# Substitutions in a nanobody designed against a SAM-dependent chlorinase/fluorinase

The target was a SAM-dependent chlorinase/fluorinase from Candidatus Verstraetearchaeota.

Target sequence: MIVTLTTDFGGHYVGIMKGVIKRIAPTAEVIDLGTDVQPFDVKGGAFVLYSSYKYFPLGTVHVAVVDPGVGSERRAIAVRSRNYYFVGPDNGVLIPAAREDGVVEMREISNRELFLEDISSTFHGRDIFSPVAAFLANGGEFEKVGGKVEIVKDLEFFREVSEGRAEGEVLFVDRFGNLVTSLIEGDLAEKECVIEFEGKRLRARHARTYSEGREGEILIIKGSSGHYEISVREGSAKEVTGLGVGRRFAVLDP

Starting nanobody, numbered sequentially along the chain: QVQLVESGGGMVQPGGSLRLSCAASGFTFSFYRMSWVRRAPGKGPEWVSDIYGFNGPTYYADSVKGRFTISRDNAKNTLYLQMNSLKPEDTALYYCVKINDVSIYGKESWGQGTQVTVSS

Predicted complex (target, then binder):
Amino acid sequence: MIVTLTTDFGGHYVGIMKGVIKRIAPTAEVIDLGTDVQPFDVKGGAFVLYSSYKYFPLGTVHVAVVDPGVGSERRAIAVRSRNYYFVGPDNGVLIPAAREDGVVEMREISNRELFLEDISSTFHGRDIFSPVAAFLANGGEFEKVGGKVEIVKDLEFFREVSEGRAEGEVLFVDRFGNLVTSLIEGDLAEKECVIEFEGKRLRARHARTYSEGREGEILIIKGSSGHYEISVREGSAKEVTGLGVGRRFAVLDP
Amino acid sequence: QVQLVESGGGMVQPGGSLRLSCAASGFTFSFYRMSWVRRAPGKGPEWVSDIYGFNGPTYYADSVKGRFTISRDNAKNTLYLQMNSLKPEDTALYYCVKINDVSIYGKESWGQGTQVTVSS
Repeated sequence: MIVTLTTDFGGHYVGIMKGVIKRIAPTAEVIDLGTDVQPFDVKGGAFVLYSSYKYFPLGTVHVAVVDPGVGSERRAIAVRSRNYYFVGPDNGVLIPAAREDGVVEMREISNRELFLEDISSTFHGRDIFSPVAAFLANGGEFEKVGGKVEIVKDLEFFREVSEGRAEGEVLFVDRFGNLVTSLIEGDLAEKECVIEFEGKRLRARHARTYSEGREGEILIIKGSSGHYEISVREGSAKEVTGLGVGRRFAVLDP
Repeated sequence: QVQLVESGGGMVQPGGSLRLSCAASGFTFSFYRMSWVRRAPGKGPEWVSDIYGFNGPTYYADSVKGRFTISRDNAKNTLYLQMNSLKPEDTALYYCVKINDVSIYGKESWGQGTQVTVSS
């Protein structure tokens, strides 16, 4: 079975999580899905998971640890969906992916027998989420992770589309400064458009590839995830626009 | 309290078979890796076989591979060791062991053991 890791940390902390998983589930393959999510960026982590989870085999356990509330009152939860398991904090990080796959059942992770013996207030990824994910990857009964829950913290990607106007938000900034947005196929109808945000208007061109623009031109491209990206030909859309994760914008007809 | 009670040992001729059982209580049996470990007269403990929690894999020492089969019944909290083609070298006290993989201190719980004697 496969266990994936989506985290806002890297380095030896990810290695420790893998070690805990392998002690319990020695045949599990642990895959780093996204260990470069920006610190505390729950929505970015949610997008990484949402855009990636379905490429994995049936029964994969997806762990997401983007957890600004670690050691607080937030719950640890596990979600069983139609095809997968999701394990992480009750802060919305799991929900876009789990909802798309079809939520079957949700549990609070409350069975302390599954946890590492000494639990820190700062590293539940090691102490709670890793061992629980390993037990599920071994074929452990989902119901034994804890008590059933019906309501969890939700997270939705902002998107409002009307005639001539599509409003979205930045979900993820890639390493080249491209802005991956909440807007999807069918939201944008025109080749040329205007991007409006915070009182500014910038002209942009709808393109199929990055190479279609002139140097410095703002492009809107449908990426491999099915989400539109705001890009700059041979440049950084983040730097040109100043937009980052969670910032809202509209795309208008000229 | 963790309790592990082995049974099914006895005397058998070379080539014979025995099935060991271990009744487990005091913990959620299905979650934990279980082991059989044996101790021959005058020797230290020798790992025989592991079975991981729930549907986890099984592993065997080379000396028993192909002859011994570890299994578990999670509904009955019982661990088994089917021993076929027994050899005099298999004579030992056989222990059921609970392994706590969530403890970094290497915690184990041992039963009292059941004697297996293989002699012509």

All structures and binding outcomes described here were predicted by computation, and none was measured.

## Variant 1: tyrosine 32 to asparagine, serine 103 to tyrosine

The starting design served as the first reference. Its Tyr32, in CDR1, lay against target Glu113 and hydrogen-bonded to that residue's side chain and backbone. Its Ser103, in CDR3, hydrogen-bonded to target Glu117 and, through its backbone, to Arg23.

Carrying both substitutions, the binder formed a predicted interaction far weaker than that of the reference. It could not be placed reliably on the target, so its new contacts were unknown. Asparagine may have been too short to replace the ring, or tyrosine too large for the serine's place.

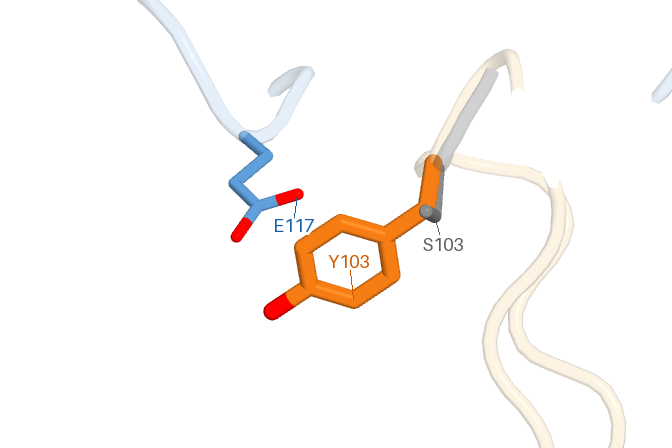
Serine 103 to tyrosine beside target Glu117, with the old side chain in gray, the new one in orange and the target in blue. Only one of the repeated predictions is pictured each time, with dashes for its possible hydrogen bonds; some don't hold up in repeat predictions, and the text doesn't count them.

## Variant 2: phenylalanine 31 to isoleucine, glutamate 108 to serine

The binder's Phe31, in CDR1, rested on target Leu114, Phe135 and Lys144, while Glu108 in CDR3 had no lasting contact.

The binder with these substitutions was predicted to underperform the reference by a wide margin, and no dependable binding mode emerged. Loss of the aromatic ring seemed the likelier cause, since a branched isoleucine cannot offer the same flat surface, but neither change was tested alone.

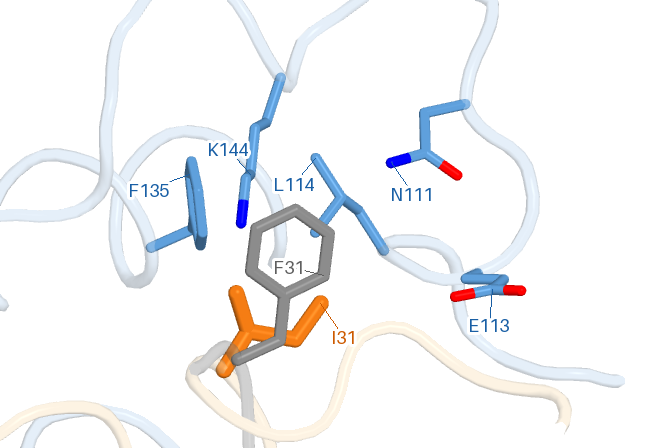
Phenylalanine 31 to isoleucine, near target Leu114, Phe135 and Lys144.

## Variant 3: tyrosine 32 to asparagine, lysine 107 to isoleucine

Both binder residues had acidic partners. Tyr32 engaged target Glu113, and Lys107 in CDR3 formed a salt bridge with target Glu117.

The bottom line was much poorer predicted binding, with no trustworthy model of the complex. Both variants containing Asn32 had now fared badly, which cast suspicion on it, although removing the lysine's positive charge could also have mattered.

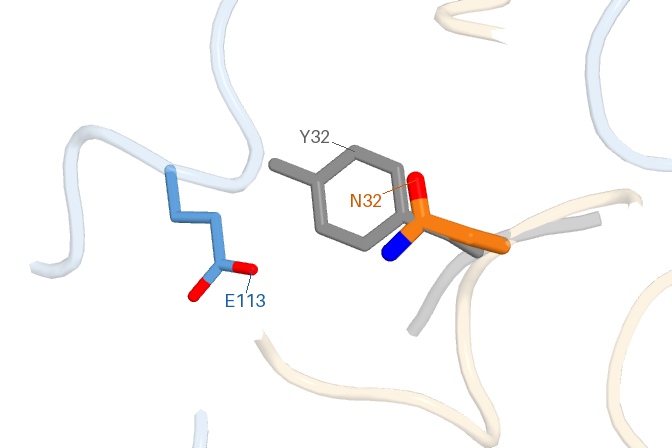
Tyrosine 32 to asparagine, beside target Glu113.

## Variant 4: threonine 28 to tyrosine, aspartate 101 to glutamine

Thr28 in CDR1 hydrogen-bonded to target Glu113 through both side chain and backbone. Asp101 in CDR3 lay against target Arg23 and Ile24, with a backbone hydrogen bond to the arginine.

The predicted change in binding was an increase, and this variant became the reference, carrying both substitutions forward. Tyr28 gave up the bonds to target Glu113 and instead covered Leu114, Phe135 and Lys144, while Gln101 kept only target Ile24. The binder's Asn100 gained a backbone hydrogen bond to target Arg23, and its Ser103 settled against target Glu117.

There were losses too: the binder's Tyr32 and Val102 no longer pressed against target Glu113 and Ile24, respectively, and its Lys107 lost the salt bridge. An extra ring on a largely nonpolar patch may have outweighed these, but the two substitutions could not be judged separately.

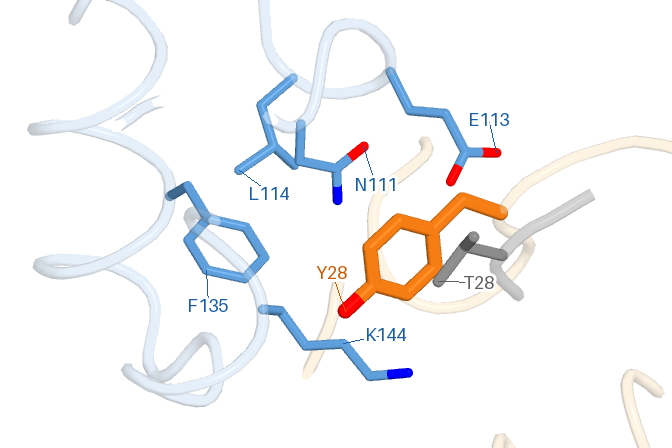
Threonine 28 to tyrosine, near target Glu113, Leu114, Phe135 and Lys144.

## Variant 5: phenylalanine 31 to valine, serine 103 to tyrosine

In the new reference, binder Phe31 touched target Ile24, Leu114 and Phe135, and binder Ser103 still hydrogen-bonded to target Arg23 and Glu117.

When assessed, the binder fell far below the reference in predicted binding, and its position on the target was uncertain. Valine may have left the hydrophobic patch underfilled, while tyrosine may have disturbed the polar contacts that a small serine allowed.

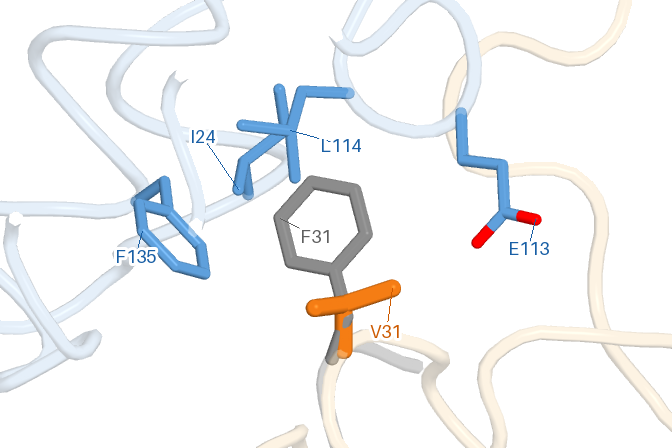
Phenylalanine 31 to valine, among target Ile24, Glu113, Leu114 and Phe135.

## Variant 6: glycine 53 to asparagine, phenylalanine 54 to threonine, glutamine 101 to leucine

In CDR2, the backbone of Gly53 hydrogen-bonded to target Asn138, and the neighboring Phe54 lay across target Phe135, Asn138 and Gly140. Binder Gln101 touched target Ile24.

Introduced together, these substitutions were a large setback for predicted binding and gave no credible arrangement of the two proteins. Glycine permits backbone angles that other residues disfavor, and threonine covers less surface than phenylalanine, so CDR2 may have lost both shape and contact.

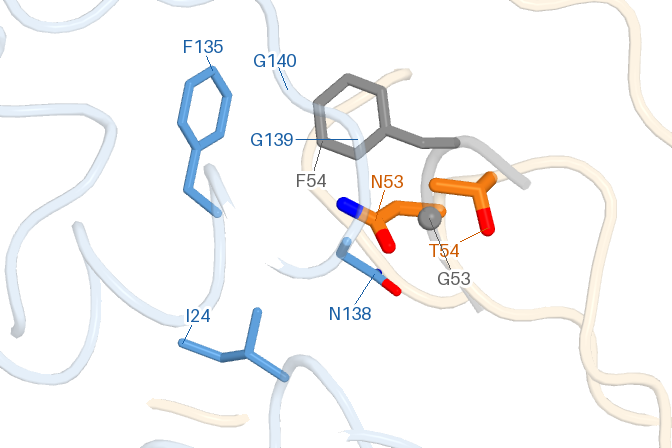
Phenylalanine 54 to threonine and glycine 53 to asparagine, overlaid on the reference pose near target Phe135, Asn138 and Gly140.

## Variant 7: valine 102 to tyrosine, isoleucine 104 to leucine

Val102 in CDR3 sat against target Phe115 and Leu116 and shared a main-chain hydrogen bond with Glu117. The binder's Ile104 only grazed target Arg23.

With this pair, the modelled interaction was far weaker than that of the reference. No reliable structure was available to explain why. The tyrosine may have fitted poorly, or the leucine may have altered the loop, so the result set no general size limit at position 102.

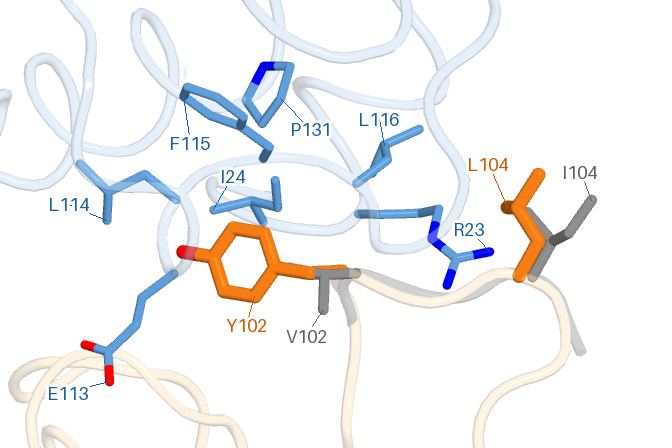
Valine 102 to tyrosine and isoleucine 104 to leucine, near target Arg23, Ile24, Phe115 and Leu116.

## Variant 8: tyrosine 28 to phenylalanine, phenylalanine 31 to arginine, phenylalanine 54 to alanine

All three binder rings touched target Phe135, and those at positions 28 and 31 also shared target Leu114.

The binder with these changes was predicted to underperform the reference severely and had no well-defined placement. Removing the hydroxyl at position 28 was chemically mild. Putting a charge on the nonpolar patch and deleting the CDR2 ring were more plausible causes.

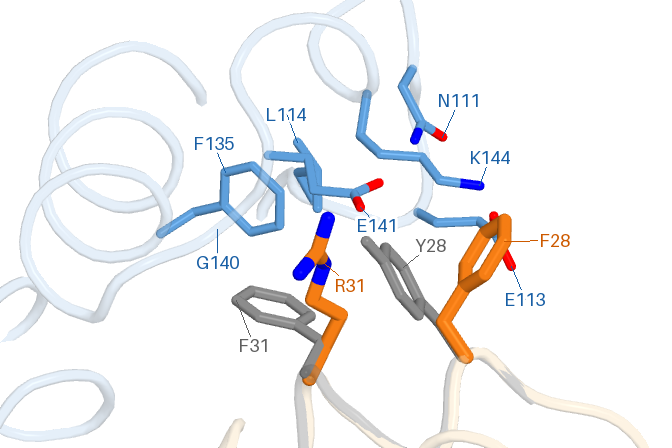
Phenylalanine 31 to arginine and tyrosine 28 to phenylalanine, overlaid on the reference pose near target Leu114, Phe135 and Lys144.

## Variant 9: phenylalanine 54 to serine, glycine 56 to serine

Both substitutions fell in CDR2, where Phe54 covered target Phe135, Asn138 and Gly140. The binder's Gly56 made no persistent contact.

The upshot was much poorer predicted binding, without a convincing complex. A target glycine leaves its backbone exposed for a flat ring to rest on, and serine probably could not reproduce that contact. Reduced flexibility at binder position 56 may have contributed.

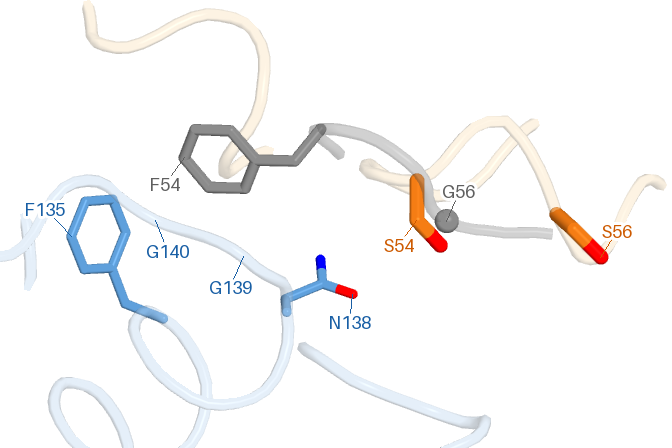
Phenylalanine 54 to serine and glycine 56 to serine, beside target Phe135, Asn138, Gly139 and Gly140.

## Variant 10: phenylalanine 54 to tyrosine, glutamine 101 to methionine

This variant added a hydroxyl to the binder ring lying on target Phe135, Asn138 and Gly140, and replaced the glutamine that touched target Ile24.

The computed change in binding was a large decrease, and the binder's location was unresolved. The earlier contacts did not explain this, as both substitutions roughly preserved size. Neither could be blamed individually.

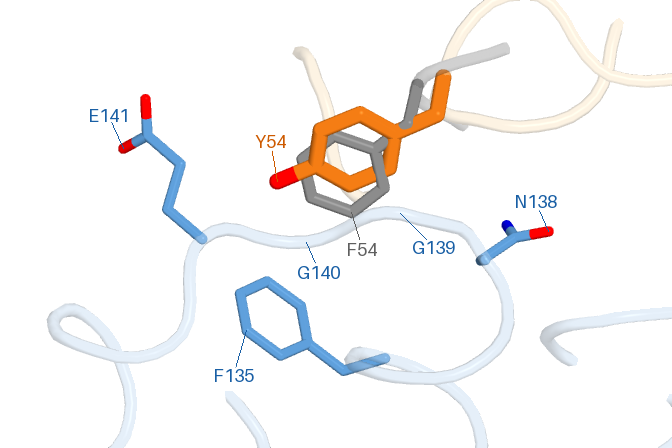
Phenylalanine 54 to tyrosine, near target Phe135 and the loop from Asn138 to Glu141.

## Variant 11: phenylalanine 31 to arginine, phenylalanine 54 to asparagine

The binder's Phe31 and Phe54 shared target Phe135. The first also reached target Ile24 and Leu114, and the second Asn138 and Gly140.

On assessment, the binder was predicted to perform far worse than the reference, with no settled orientation. As in variant 8, both rings were gone, and polar replacements probably made poor partners for the hydrophobic surface beneath them.

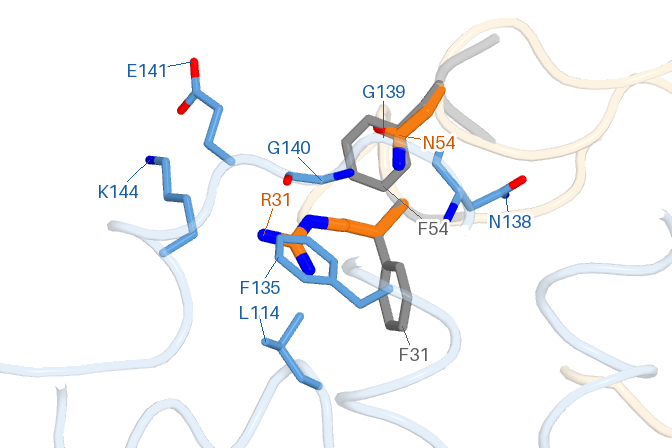
Phenylalanine 31 to arginine and phenylalanine 54 to asparagine, overlaid on the reference pose near target Leu114, Phe135, Asn138 and Gly140.

## Variant 12: phenylalanine 31 to valine, glycine 53 to leucine, asparagine 55 to leucine

Binder Phe31 lay on target Ile24, Leu114 and Phe135. In CDR2, Gly53 made a backbone hydrogen bond to target Asn138, which binder Asn55 only brushed.

Brought into this binder, the three substitutions were a major setback for expected binding, and no new contacts could be assigned with confidence. A smaller residue at position 31 again accompanied a loss, though two bulky leucines might also have distorted the CDR2 turn.

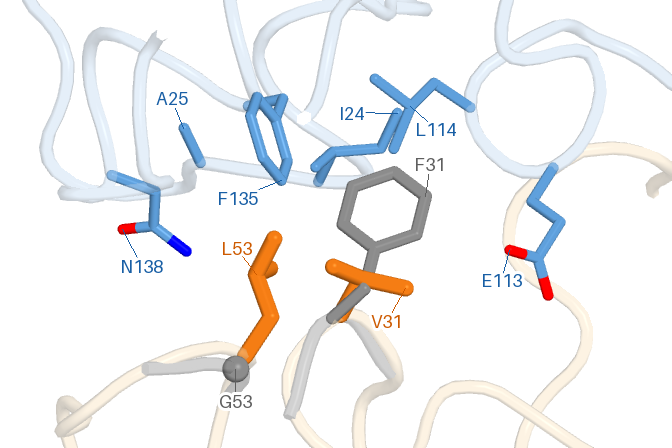
Phenylalanine 31 to valine and glycine 53 to leucine, overlaid on the reference pose near target Ile24, Leu114, Phe135 and Asn138.

## Variant 13: tyrosine 28 to threonine, phenylalanine 54 to tyrosine, valine 102 to tryptophan

Binder Tyr28 covered target Leu114, Phe135 and Lys144, and binder Phe54 covered target Phe135, Asn138 and Gly140. Val102 in CDR3 touched target Phe115 and Leu116.

Carrying these substitutions, the binder formed a stronger predicted interaction than the reference did, and all three passed into the new reference. Trp102 spanned target Ile24, Leu114, Phe115 and Phe135, hydrogen-bonded to the backbone of Leu114, and kept the main-chain bond with Glu117. Binder Tyr54 lay along target Phe135, Gly139, Gly140 and Glu141.

In CDR1, Thr28 and Tyr32 regained hydrogen bonds to target Glu113, while binder Phe31 left target Ile24 and picked up Glu113 and Lys144. Binder Asn100 lost its bond to target Arg23.

Tryptophan offered an attractive explanation, because its indole combines a broad hydrophobic face with a hydrogen-bond donor, but its effect was not isolated. Tyr54 was evidently acceptable here, suggesting that variant 10 had suffered from Met101 or from its different background.

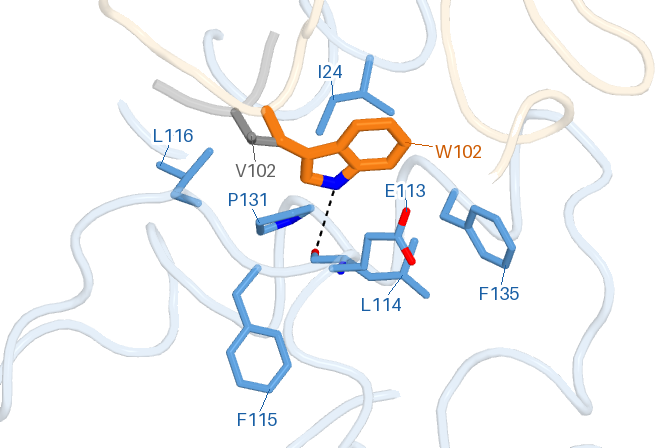
Valine 102 to tryptophan, among target Ile24, Leu114, Phe115, Leu116 and Phe135.

## Variant 14: glycine 56 to leucine, tryptophan 102 to methionine

Binder Gly56 now made glancing contact with target Asn138, and binder Trp102 occupied the site formed by target Ile24, Leu114, Phe115 and Phe135.

The binder with this pair was predicted to underperform the reference greatly. Met102 touched target Ile24, Leu114, Phe115 and Leu116 and retained the main-chain bond with Glu117, but lacked the Phe135 contact and the hydrogen bond to Leu114. Binder Leu56 found no stable partner. Nearby in CDR2, Gly53 and Asn55 lost their backbone bonds to target Asn138, and binder Tyr54 lost target Glu141. Either the missing indole or the loosened CDR2 could have accounted for the decline.

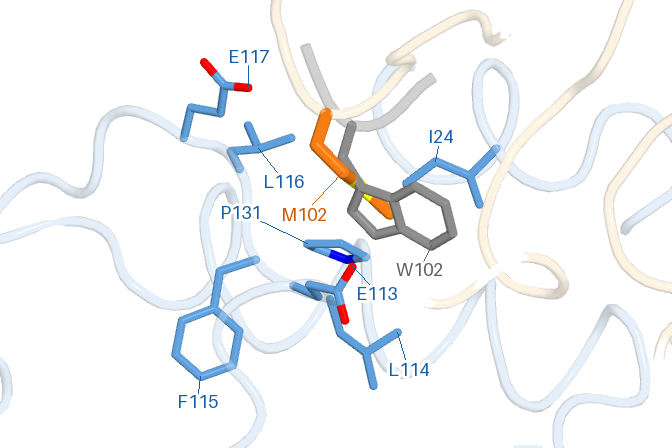
Tryptophan 102 to methionine, near target Ile24, Leu114, Phe115, Leu116 and Glu117.

## Variant 15: tyrosine 52 to valine, tyrosine 54 to leucine

Of these two CDR2 tyrosines, the first rested on target Pro26 and the second on target Phe135 and the stretch from Gly139 to Glu141.

The net result was far poorer predicted binding, with no clear docking geometry. Aromatic rings sit well against proline and exposed backbone, and the branched aliphatic replacements probably fitted those surfaces less closely.

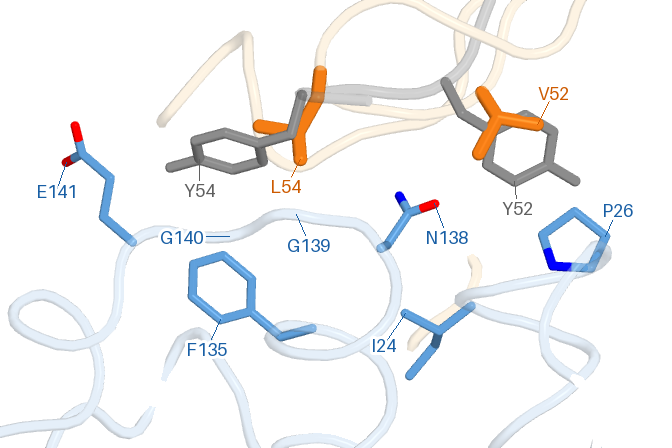
Tyrosine 54 to leucine and tyrosine 52 to valine, near target Pro26, Phe135, Gly139, Gly140 and Glu141.

## Variant 16: phenylalanine 31 to isoleucine, glutamine 101 to tryptophan, glycine 106 to arginine

Binder Phe31 contacted target Glu113, Leu114, Phe135 and Lys144. In CDR3, Gly106 had no regular partner and Gln101 touched target Ile24.

Predicted binding showed a steep decrease, and the complex could not be modelled reliably. This matched every other replacement of Phe31, although the added bulk in CDR3 was also a possible cause.

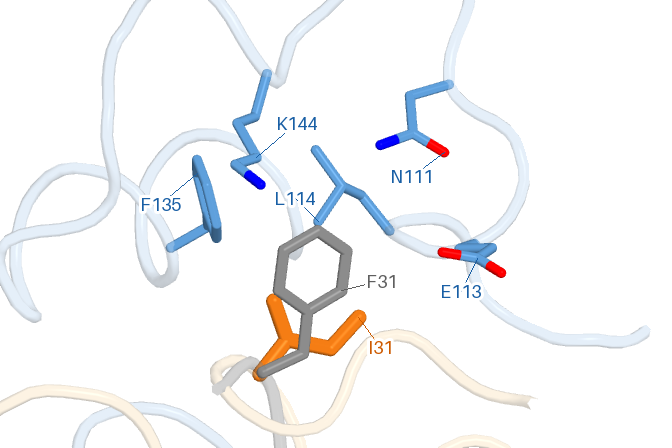
Phenylalanine 31 to isoleucine, beside target Glu113, Leu114, Phe135 and Lys144.

## Variant 17: threonine 28 to glutamate, glutamine 101 to aspartate

The binder's Thr28 hydrogen-bonded to target Glu113, and its Gln101 touched only target Ile24.

When assessed, the binder was predicted to outperform the reference, and both substitutions were kept. Glu28 exchanged the hydrogen bond for a salt bridge with target Lys144. Binder Asp101, the starting residue, again lay against target Arg23 and Ile24 and made a backbone hydrogen bond to the arginine. Each acid thus sat by a basic target residue, so charge complementarity was a likely reason, though their separate shares were unknown.

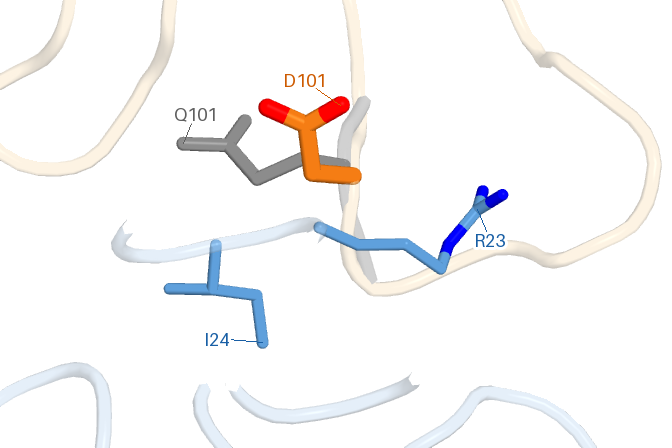
Glutamine 101 to aspartate, beside target Arg23 and Ile24.

## The final design: threonine 28 to glutamate, phenylalanine 54 to tyrosine, valine 102 to tryptophan

Variant 17 was the best of the series, with far better predicted binding than the starting design and a confidently modelled interface.

Final sequence: QVQLVESGGGMVQPGGSLRLSCAASGFEFSFYRMSWVRRAPGKGPEWVSDIYGYNGPTYYADSVKGRFTISRDNAKNTLYLQMNSLKPEDTALYYCVKINDWSIYGKESWGQGTQVTVSS

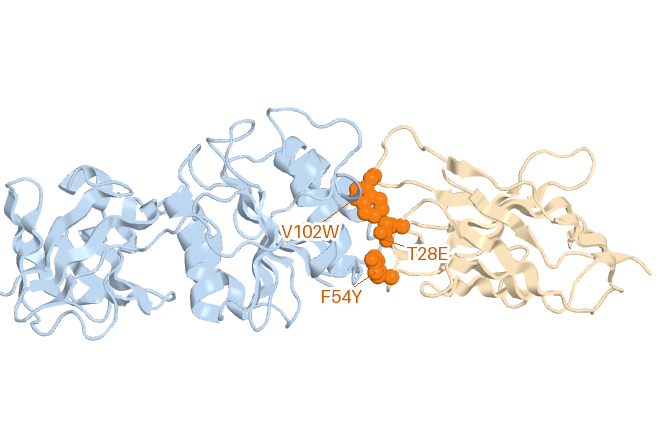
The whole final complex, with the target in pale blue, the binder in pale orange and the changed binder side chains Glu28, Tyr54 and Trp102 as orange spheres.

## What this target wanted from a binder

Because substitutions always came in groups, preferences at single positions remained inferences. The predictions favored aromatic side chains gathered around target Phe135: phenylalanine at binder position 31, tyrosine or phenylalanine at 54, and tryptophan at 102, which also reached target Ile24, Leu114 and Phe115. A further ring at binder position 52 covered target Pro26.

Around this core, the predictions favored matched polar partners. Acidic residues at binder positions 28 and 101 faced target Lys144 and Arg23, although both positions accepted some alternatives. Binder Tyr32 bonded to target Glu113, binder Ser103 and Lys107 to target Glu117, and binder Tyr105, which was never varied, to target Asp118. Glycines at 53 and 56 probably helped the CDR2 backbone meet target Asn138.

The changes to avoid, according to the predictions, were nonaromatic residues at binder positions 31, 32, 52 and 54, replacement of those CDR2 glycines, and tyrosine at 103. Hydrophobic residues at 101, and tyrosine or methionine at 102, likewise appeared only in variants predicted to bind far more weakly.